# Editing a nanobody against a Sphingomonas oxidoreductase

The target is an NADPH-dependent oxidoreductase from Sphingomonas.

Target sequence: MIRTAIIAGSQRPNAQSGKVAAFIAQAAAARGMAAETISLEHQPLPLWTDDPVALPAQDAAWAPLRATIEAADALVLVTPEWNGMVPPALKNFFLYCTGHELADRPAMIVAVSSGNGGSAPAAELRMSSTRDTQICYTPEQVIVRRVTEVLNGAEPASEDDAYIRFRIDYALAVLGEYALALRAVRASGVRRFDILPYGM

Starting nanobody, numbered sequentially along the chain: QVQLQESGGGLVQPGGSLRLSCIASGRTLSITVMGWFRQVPGKERTFVSGIRLYDDTLYYVNSVKGRFTISRDRAKNTVYLQMNSLKPEDTAVYYCAARDRPEQRTYWGQGTQVTVSS

Predicted starting complex, target first:
Amino acid sequence: MIRTAIIAGSQRPNAQSGKVAAFIAQAAAARGMAAETISLEHQPLPLWTDDPVALPAQDAAWAPLRATIEAADALVLVTPEWNGMVPPALKNFFLYCTGHELADRPAMIVAVSSGNGGSAPAAELRMSSTRDTQICYTPEQVIVRRVTEVLNGAEPASEDDAYIRFRIDYALAVLGEYALALRAVRASGVRRFDILPYGM
Amino acid sequence: QVQLQESGGGLVQPGGSLRLSCIASGRTLSITVMGWFRQVPGKERTFVSGIRLYDDTLYYVNSVKGRFTISRDRAKNTVYLQMNSLKPEDTAVYYCAARDRPEQRTYWGQGTQVTVSS
């Protein structure tokens, strides 16, 4: 059983990225994956800080999310695009993450746009979230454009809707194969965080 | 793993002074913040004072400002809390805490009792 953690990266109420995360959870379950969703709207993390007064609150907020991610073989990161950027909540989530939770775990990027965007936040995640987490983004990503028009019912309502549903299923199949392969990397003992706690 | 060992607690009269020490051992190079929390029975641990090791930024809860001073000895991986003008409400078990940023983990000592009474 491949355990998959789905991170719904918007802090906004009733975000379309939540709908997309729910669809992905259902599609993952249909492939025999055990899916669990972390919603950054409903499970918010305090803005990360190194001020020691904040440590108990940060630890309390992070602990349940950490437990879910540590148990996962794979991740799906659902990121809307705000002002061309990954949302603040998702950037903040990565400041809590370490190699303990994420190293050598595959992650599928799913970008969400109300229009024709989505490429920018996908590129941003690939550029800036790996150093101290060692997360492994799979090559197959999904960009859900005009999100209000797709993923709304049990059956596709249009050619575009059918296409994006097919792309999601395909990307999940790829993620599953990476999840099996990268178990061996994690089991190898190659990571020496006791000596090299930070990346570059 | 980081191990923390507190010392310096005890019984003191109001207005007196105590100096707490916390020695960190193990993988200490990744520690980014050290500090002190205190706990009265039946209540949650509350923050007292801390020091950010990168730049020695000092933190104090308002109730101890001007009375308590946090410092460290870089060579000994030791953090000190000088507690002056002690009051009965300072009575608590004092815990040293250290933050390991790369593992996002807070380590705690076993605690040292401070009792301020007539």

Every structure and outcome here comes from computation, not from measured binding.

## The CDR loops around target W48

The first candidate puts Y59S and R101N in the binder, and it is likely a far poorer binder than the starting design. Binder Y59, in CDR2, rests against target D51 and P52, while R101, in CDR3, lies on target W48 and hydrogen-bonds to the backbone of L95. With both shortened, the model cannot place the nanobody reliably. Serine and asparagine may lack the reach for these contacts, though either edit could be responsible. The starting sequence remains the working design.

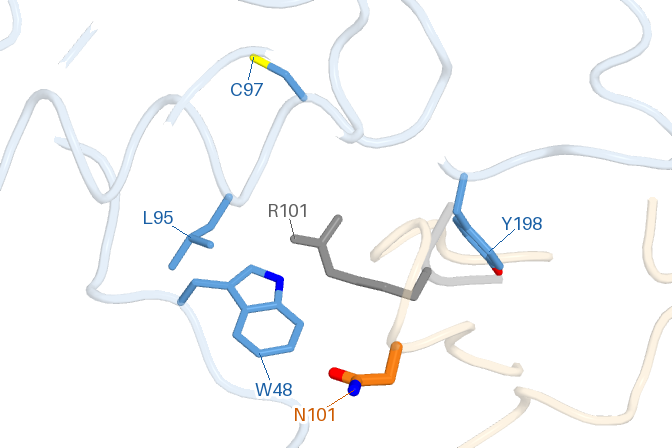
Binder edit R101N near target W48, L95 and Y198, with the old side chain in gray, the new one in orange and target residues in blue. In every panel, a dashed line is a polar contact in that particular model; the description keeps to bonds found in a majority of the models.

In the prediction, T32I appears to boost binding. Binder T32, in CDR1, has no lasting contact with the target, whereas isoleucine settles against target W48. A larger, nonpolar side chain plausibly suits the tryptophan ring better than a hydroxyl does. Binder V33 also picks up target L55 and binder R99 gains a hydrogen bond to Q58, although the backbone of binder Q104 loses its bond to R66. T32I enters the working design.

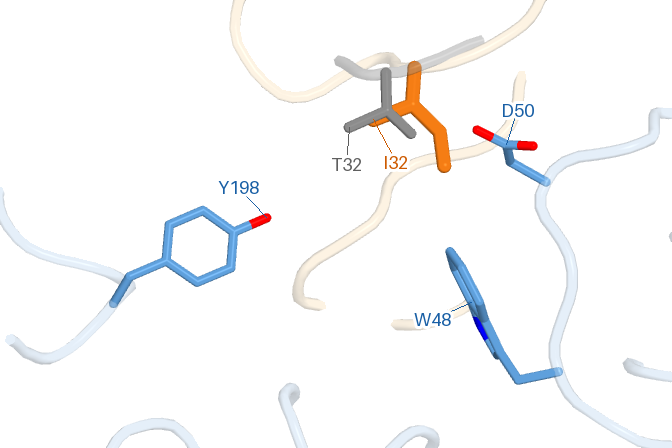
Binder edit T32I with target W48, D50 and Y198.

Under Y59H and P102V, predicted affinity for the target goes down. Histidine at binder position 59 keeps target P52 but lets go of D51. In CDR3, valine preserves the proline's backbone hydrogen bond to target T98 and its contact with P197, but not its contact with Y198 or its backbone bond to G99. Binder R101 also loses target W48 and L95, and binder V33 loses L55. The interface thins in several places, and the cost cannot be assigned to one edit. Neither is kept.

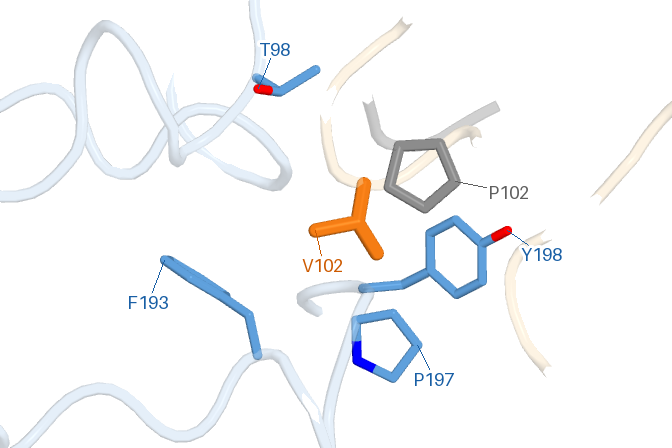
Binder edit P102V with target T98, F193, P197 and Y198.

## The patch at target D50, P52 and L55

Binding-wise, the V33M variant is predicted to be severely impaired. Binder V33, in CDR1, nestles against target P52 and L55, and with methionine there no dependable complex emerges. Both side chains are nonpolar, so shape is the likelier problem: a compact valine may fit where a longer chain does not. The working design keeps V33.

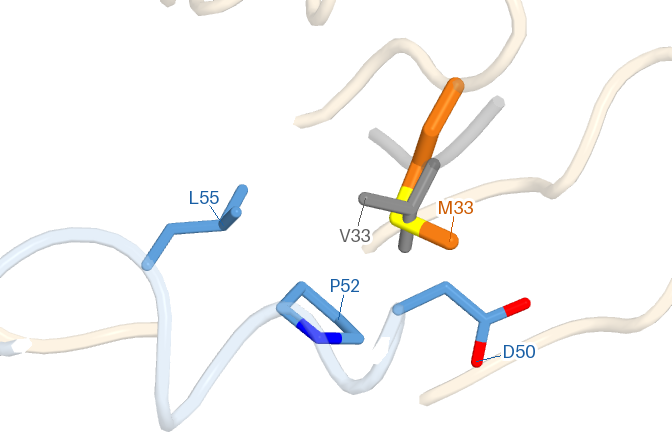
Binder edit V33M with target D50, P52 and L55.

R52Y in the binder likely gives a much weaker binder than the working design. R52, in CDR2, forms a salt bridge with target D50, and the tyrosine variant has no trustworthy modelled position on the target. Tyrosine can donate a hydrogen bond but has no positive charge to pair with the aspartate, which suggests that the salt bridge helps anchor this loop. R52 stays.

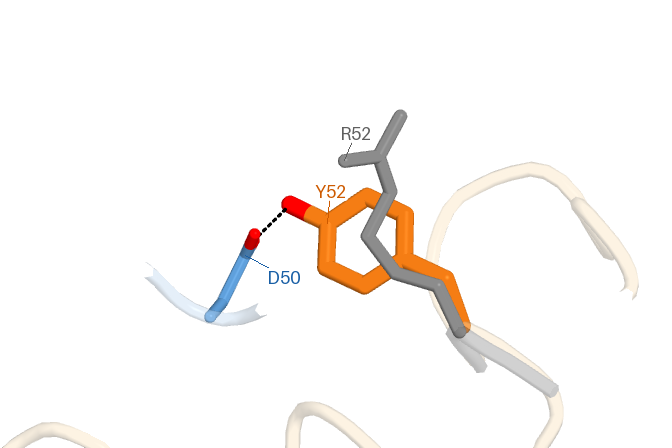
Binder edit R52Y with target D50.

As modelled, V33I with R105T appears to compromise binding. Isoleucine at binder position 33 touches target D50 and P52, where valine touches P52 and L55. In CDR3, R105 has no persistent partner, and threonine there gains a hydrogen bond to target R66. Meanwhile binder R99 loses its bond to target Q58, and binder Q104 no longer leans on W48. The result fits the idea of limited room at position 33, but R105T may share the blame. Both edits are dropped.

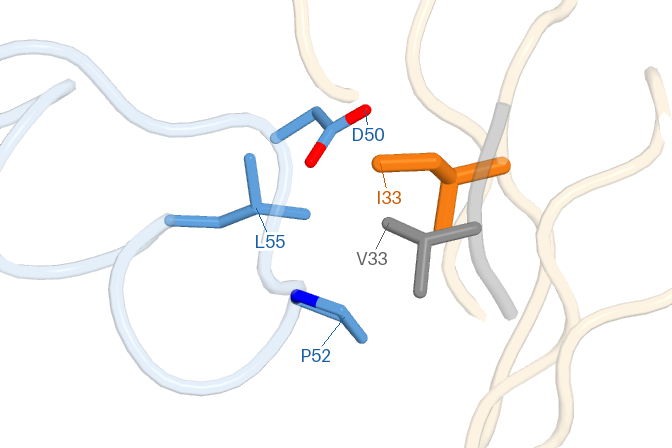
Binder edit V33I with target D50, P52 and L55.

## Around target W48, P52 and D59

Under R99T and T106A, expected affinity falls sharply. Both positions are in the binder's CDR3. R99 lies along target L55, hydrogen-bonds to Q58 and forms a salt bridge with D59, which also accepts a hydrogen bond from binder T106. The variant cannot be placed with any certainty. Removing the charge and the hydroxyl together probably leaves target D59 without partners, though this candidate does not separate the two effects. The working design is unchanged.

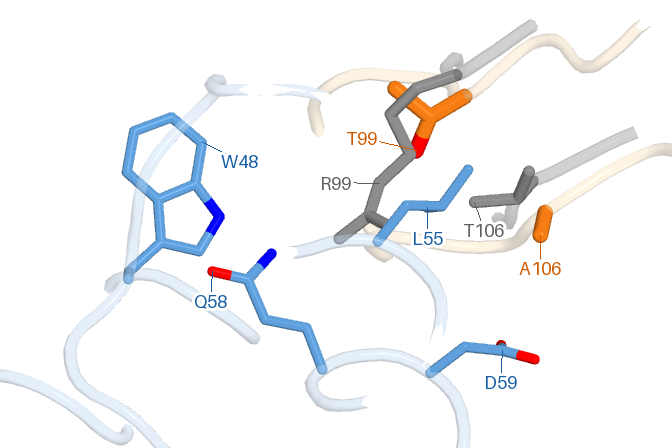
Binder edits R99T and T106A with target W48, L55, Q58 and D59.

For binding, the variant with I32V and Y59F is predicted to be impaired. Valine at binder position 32 no longer reaches target W48, while phenylalanine at 59 keeps the tyrosine's contacts with target D51 and P52. Binder V33 also loses target L55, and the backbone of binder E103 loses a hydrogen bond to R66. The shorter side chain at 32 is the more obvious suspect, given the gain from T32I, but the missing tyrosine hydroxyl may matter too. Neither edit is carried forward.

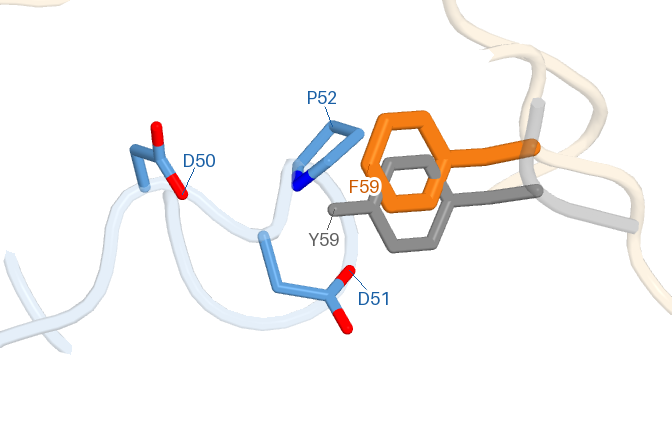
Binder edit Y59F with target D50, D51 and P52.

With Q104Y, the nanobody is likely a far poorer binder than the working design. Binder Q104, in CDR3, fits against target W48 and Y96 and hydrogen-bonds to both W48 and the backbone of L95. Tyrosine leaves the model without a credible arrangement of the two proteins. A slender amide can both donate and accept hydrogen bonds in a confined space, and a rigid ring probably cannot match its geometry. Q104 is retained.

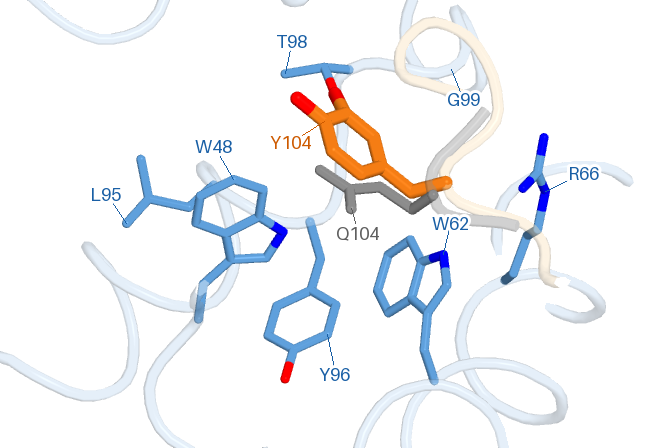
Binder edit Q104Y with target residues including W48, L95, Y96 and T98.

## CDR3 beside target T98 and P197

By computation, P102A appears to strengthen binding. Alanine at this binder position keeps the backbone hydrogen bond to target T98 and the contact with P197, while giving up Y198 and the backbone bond to G99. Binder Q104 regains its backbone bond to target R66, and binder V33 loses L55. These contacts do not readily explain the gain, since valine kept the same partners in the candidate with Y59H. Perhaps a small residue without proline's ring lets the loop settle more comfortably. P102A joins the working design.

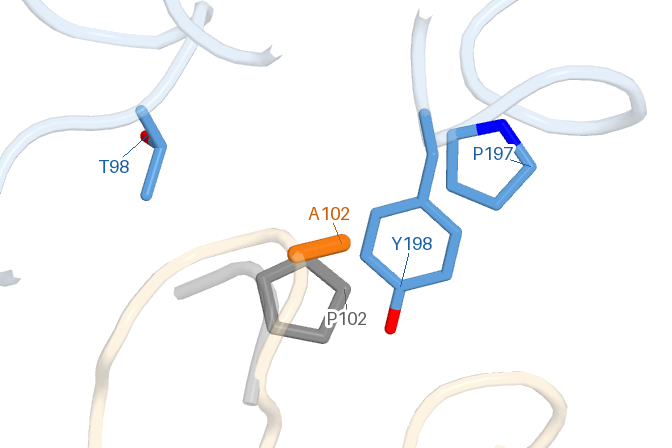
Binder edit P102A with target T98, P197 and Y198.

Under L53W and E103D, modelled affinity for the target goes up. Binder position 53, in CDR2, makes no sustained contact as either leucine or tryptophan. In CDR3, E103 only grazes target R66, T98 and E101, whereas the shorter aspartate rests against target H100.

Elsewhere, binder I32 gains target D50 and binder V33 recovers L55. Binder R101 leaves target W48 and comes near the like-charged R131, and the backbone bonds from binder A102 to T98 and from Q104 to R66 disappear. With such mixed changes, the contacts offer no clear explanation, and neither edit can take the credit alone. Both enter the working design.

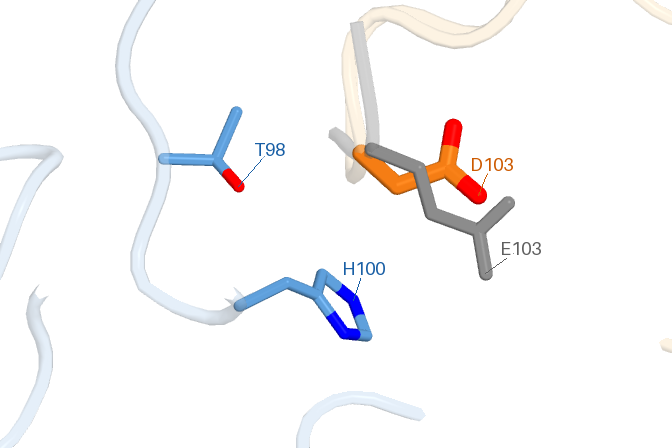
Binder edit E103D with target T98 and H100.

## The acidic residues at target D50 and D59

The R99L variant is expected to bind less well. Leucine preserves the binder's contact with target L55 but can form neither the hydrogen bond to Q58 nor the salt bridge with D59. Binder T106 now touches target L55 and D59 but loses its hydrogen bond to D59, and binder Q104 loses its bond to W48. Nonpolar contact seems to replace only part of what arginine supplies. R99 stays.

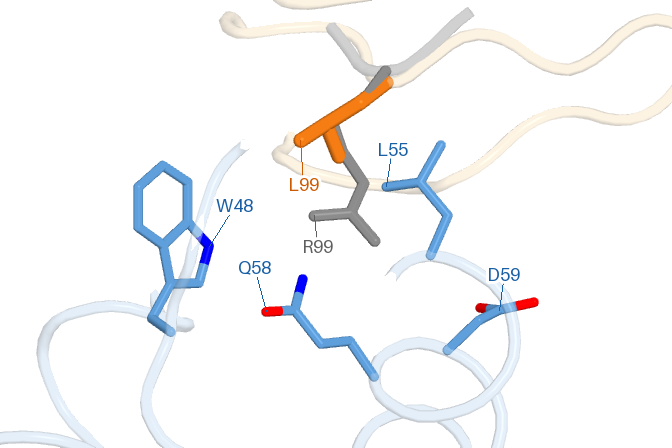
Binder edit R99L with target W48, L55, Q58 and D59.

R52W and Y54D together likely make a much poorer binder than the working design. In the binder's CDR2, R52 pairs with target D50 and Y54 just brushes it. The variant yields no convincing complex. It removes a positive charge and adds a negative one near an acidic patch, so electrostatics is a plausible cause. That agrees with R52Y, although the bulk of tryptophan could also contribute. Both edits are discarded.

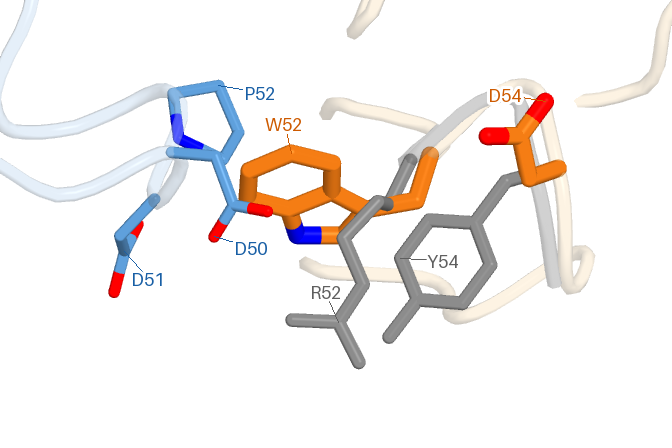
Binder edits R52W and Y54D, laid onto the earlier design's pose, with target D50, D51 and P52.

In the model, R99Y appears to compromise binding severely. Tyrosine keeps target L55 and both touches and hydrogen-bonds to W48, but it abandons Q58 and D59. Binder I32 shifts from target D50 to W48, binder R101 returns to W48, binder R27 gains D194, and binder V33 loses L55. As with leucine, the new contacts apparently cannot make up for arginine's polar interactions. The edit is not kept.

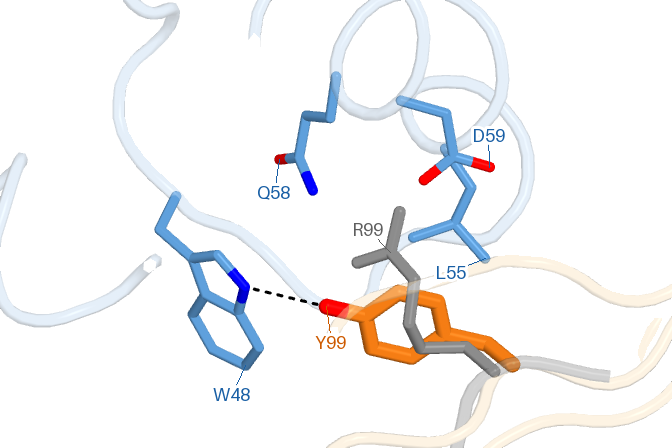
Binder edit R99Y with target W48, L55, Q58 and D59.

Under T106S, predicted affinity drops steeply. Serine at this binder position still hydrogen-bonds to target D59. Nearby, binder Q104 gains a hydrogen bond to target T98 and binder D103 loses H100. These modest shifts do not account for so large a drop, though threonine's methyl group may help hold the shape of CDR3. The working design keeps T106.

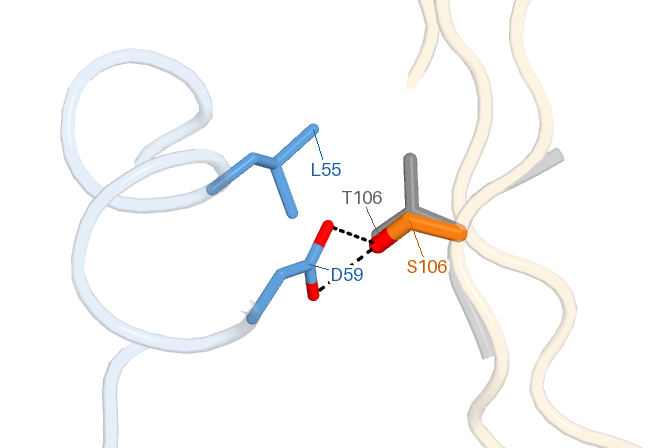
Binder edit T106S with target L55 and D59.

## What this target asks of a binder

The best design carries T32I, L53W, P102A and E103D, and it is predicted to bind far better than the starting nanobody, with a confidently modelled interface.

Final sequence: QVQLQESGGGLVQPGGSLRLSCIASGRTLSIIVMGWFRQVPGKERTFVSGIRWYDDTLYYVNSVKGRFTISRDRAKNTVYLQMNSLKPEDTAVYYCAARDRADQRTYWGQGTQVTVSS

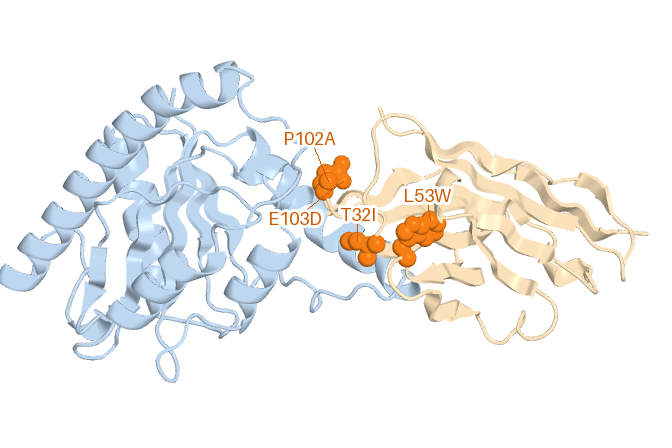
The whole final complex, with the target in pale blue, the binder in pale orange and the side chains that differ from the start as orange spheres.

The predictions favor positive charge opposite the target's aspartates: binder R52 at D50, and binder R99 at D59, where it also reaches L55 and Q58. They favor threonine at binder 106 as a further partner for D59, and glutamine at 104 for target W48 and the L95 backbone. In the final model, binder R101 and R105 also form salt bridges with target D132 and E70, despite lying near the like-charged R131 and R66.

Around target D50 to P56, the models prefer closely fitted nonpolar and aromatic side chains: isoleucine at binder 32, valine at 33 and tyrosine at 59, though 59 is only ever edited alongside another position. The unedited framework residues F37 and F47 cover target P56, P52 and V53. A small alanine suits binder 102 beside target P197, while W53 and D103 are supported only as a pair.

The predictions argue against trading either R52 or R99 for an uncharged residue, enlarging V33, putting a bulky ring at 104 or trimming T106. Even a conservative edit that keeps its hydrogen bond can carry a large predicted cost.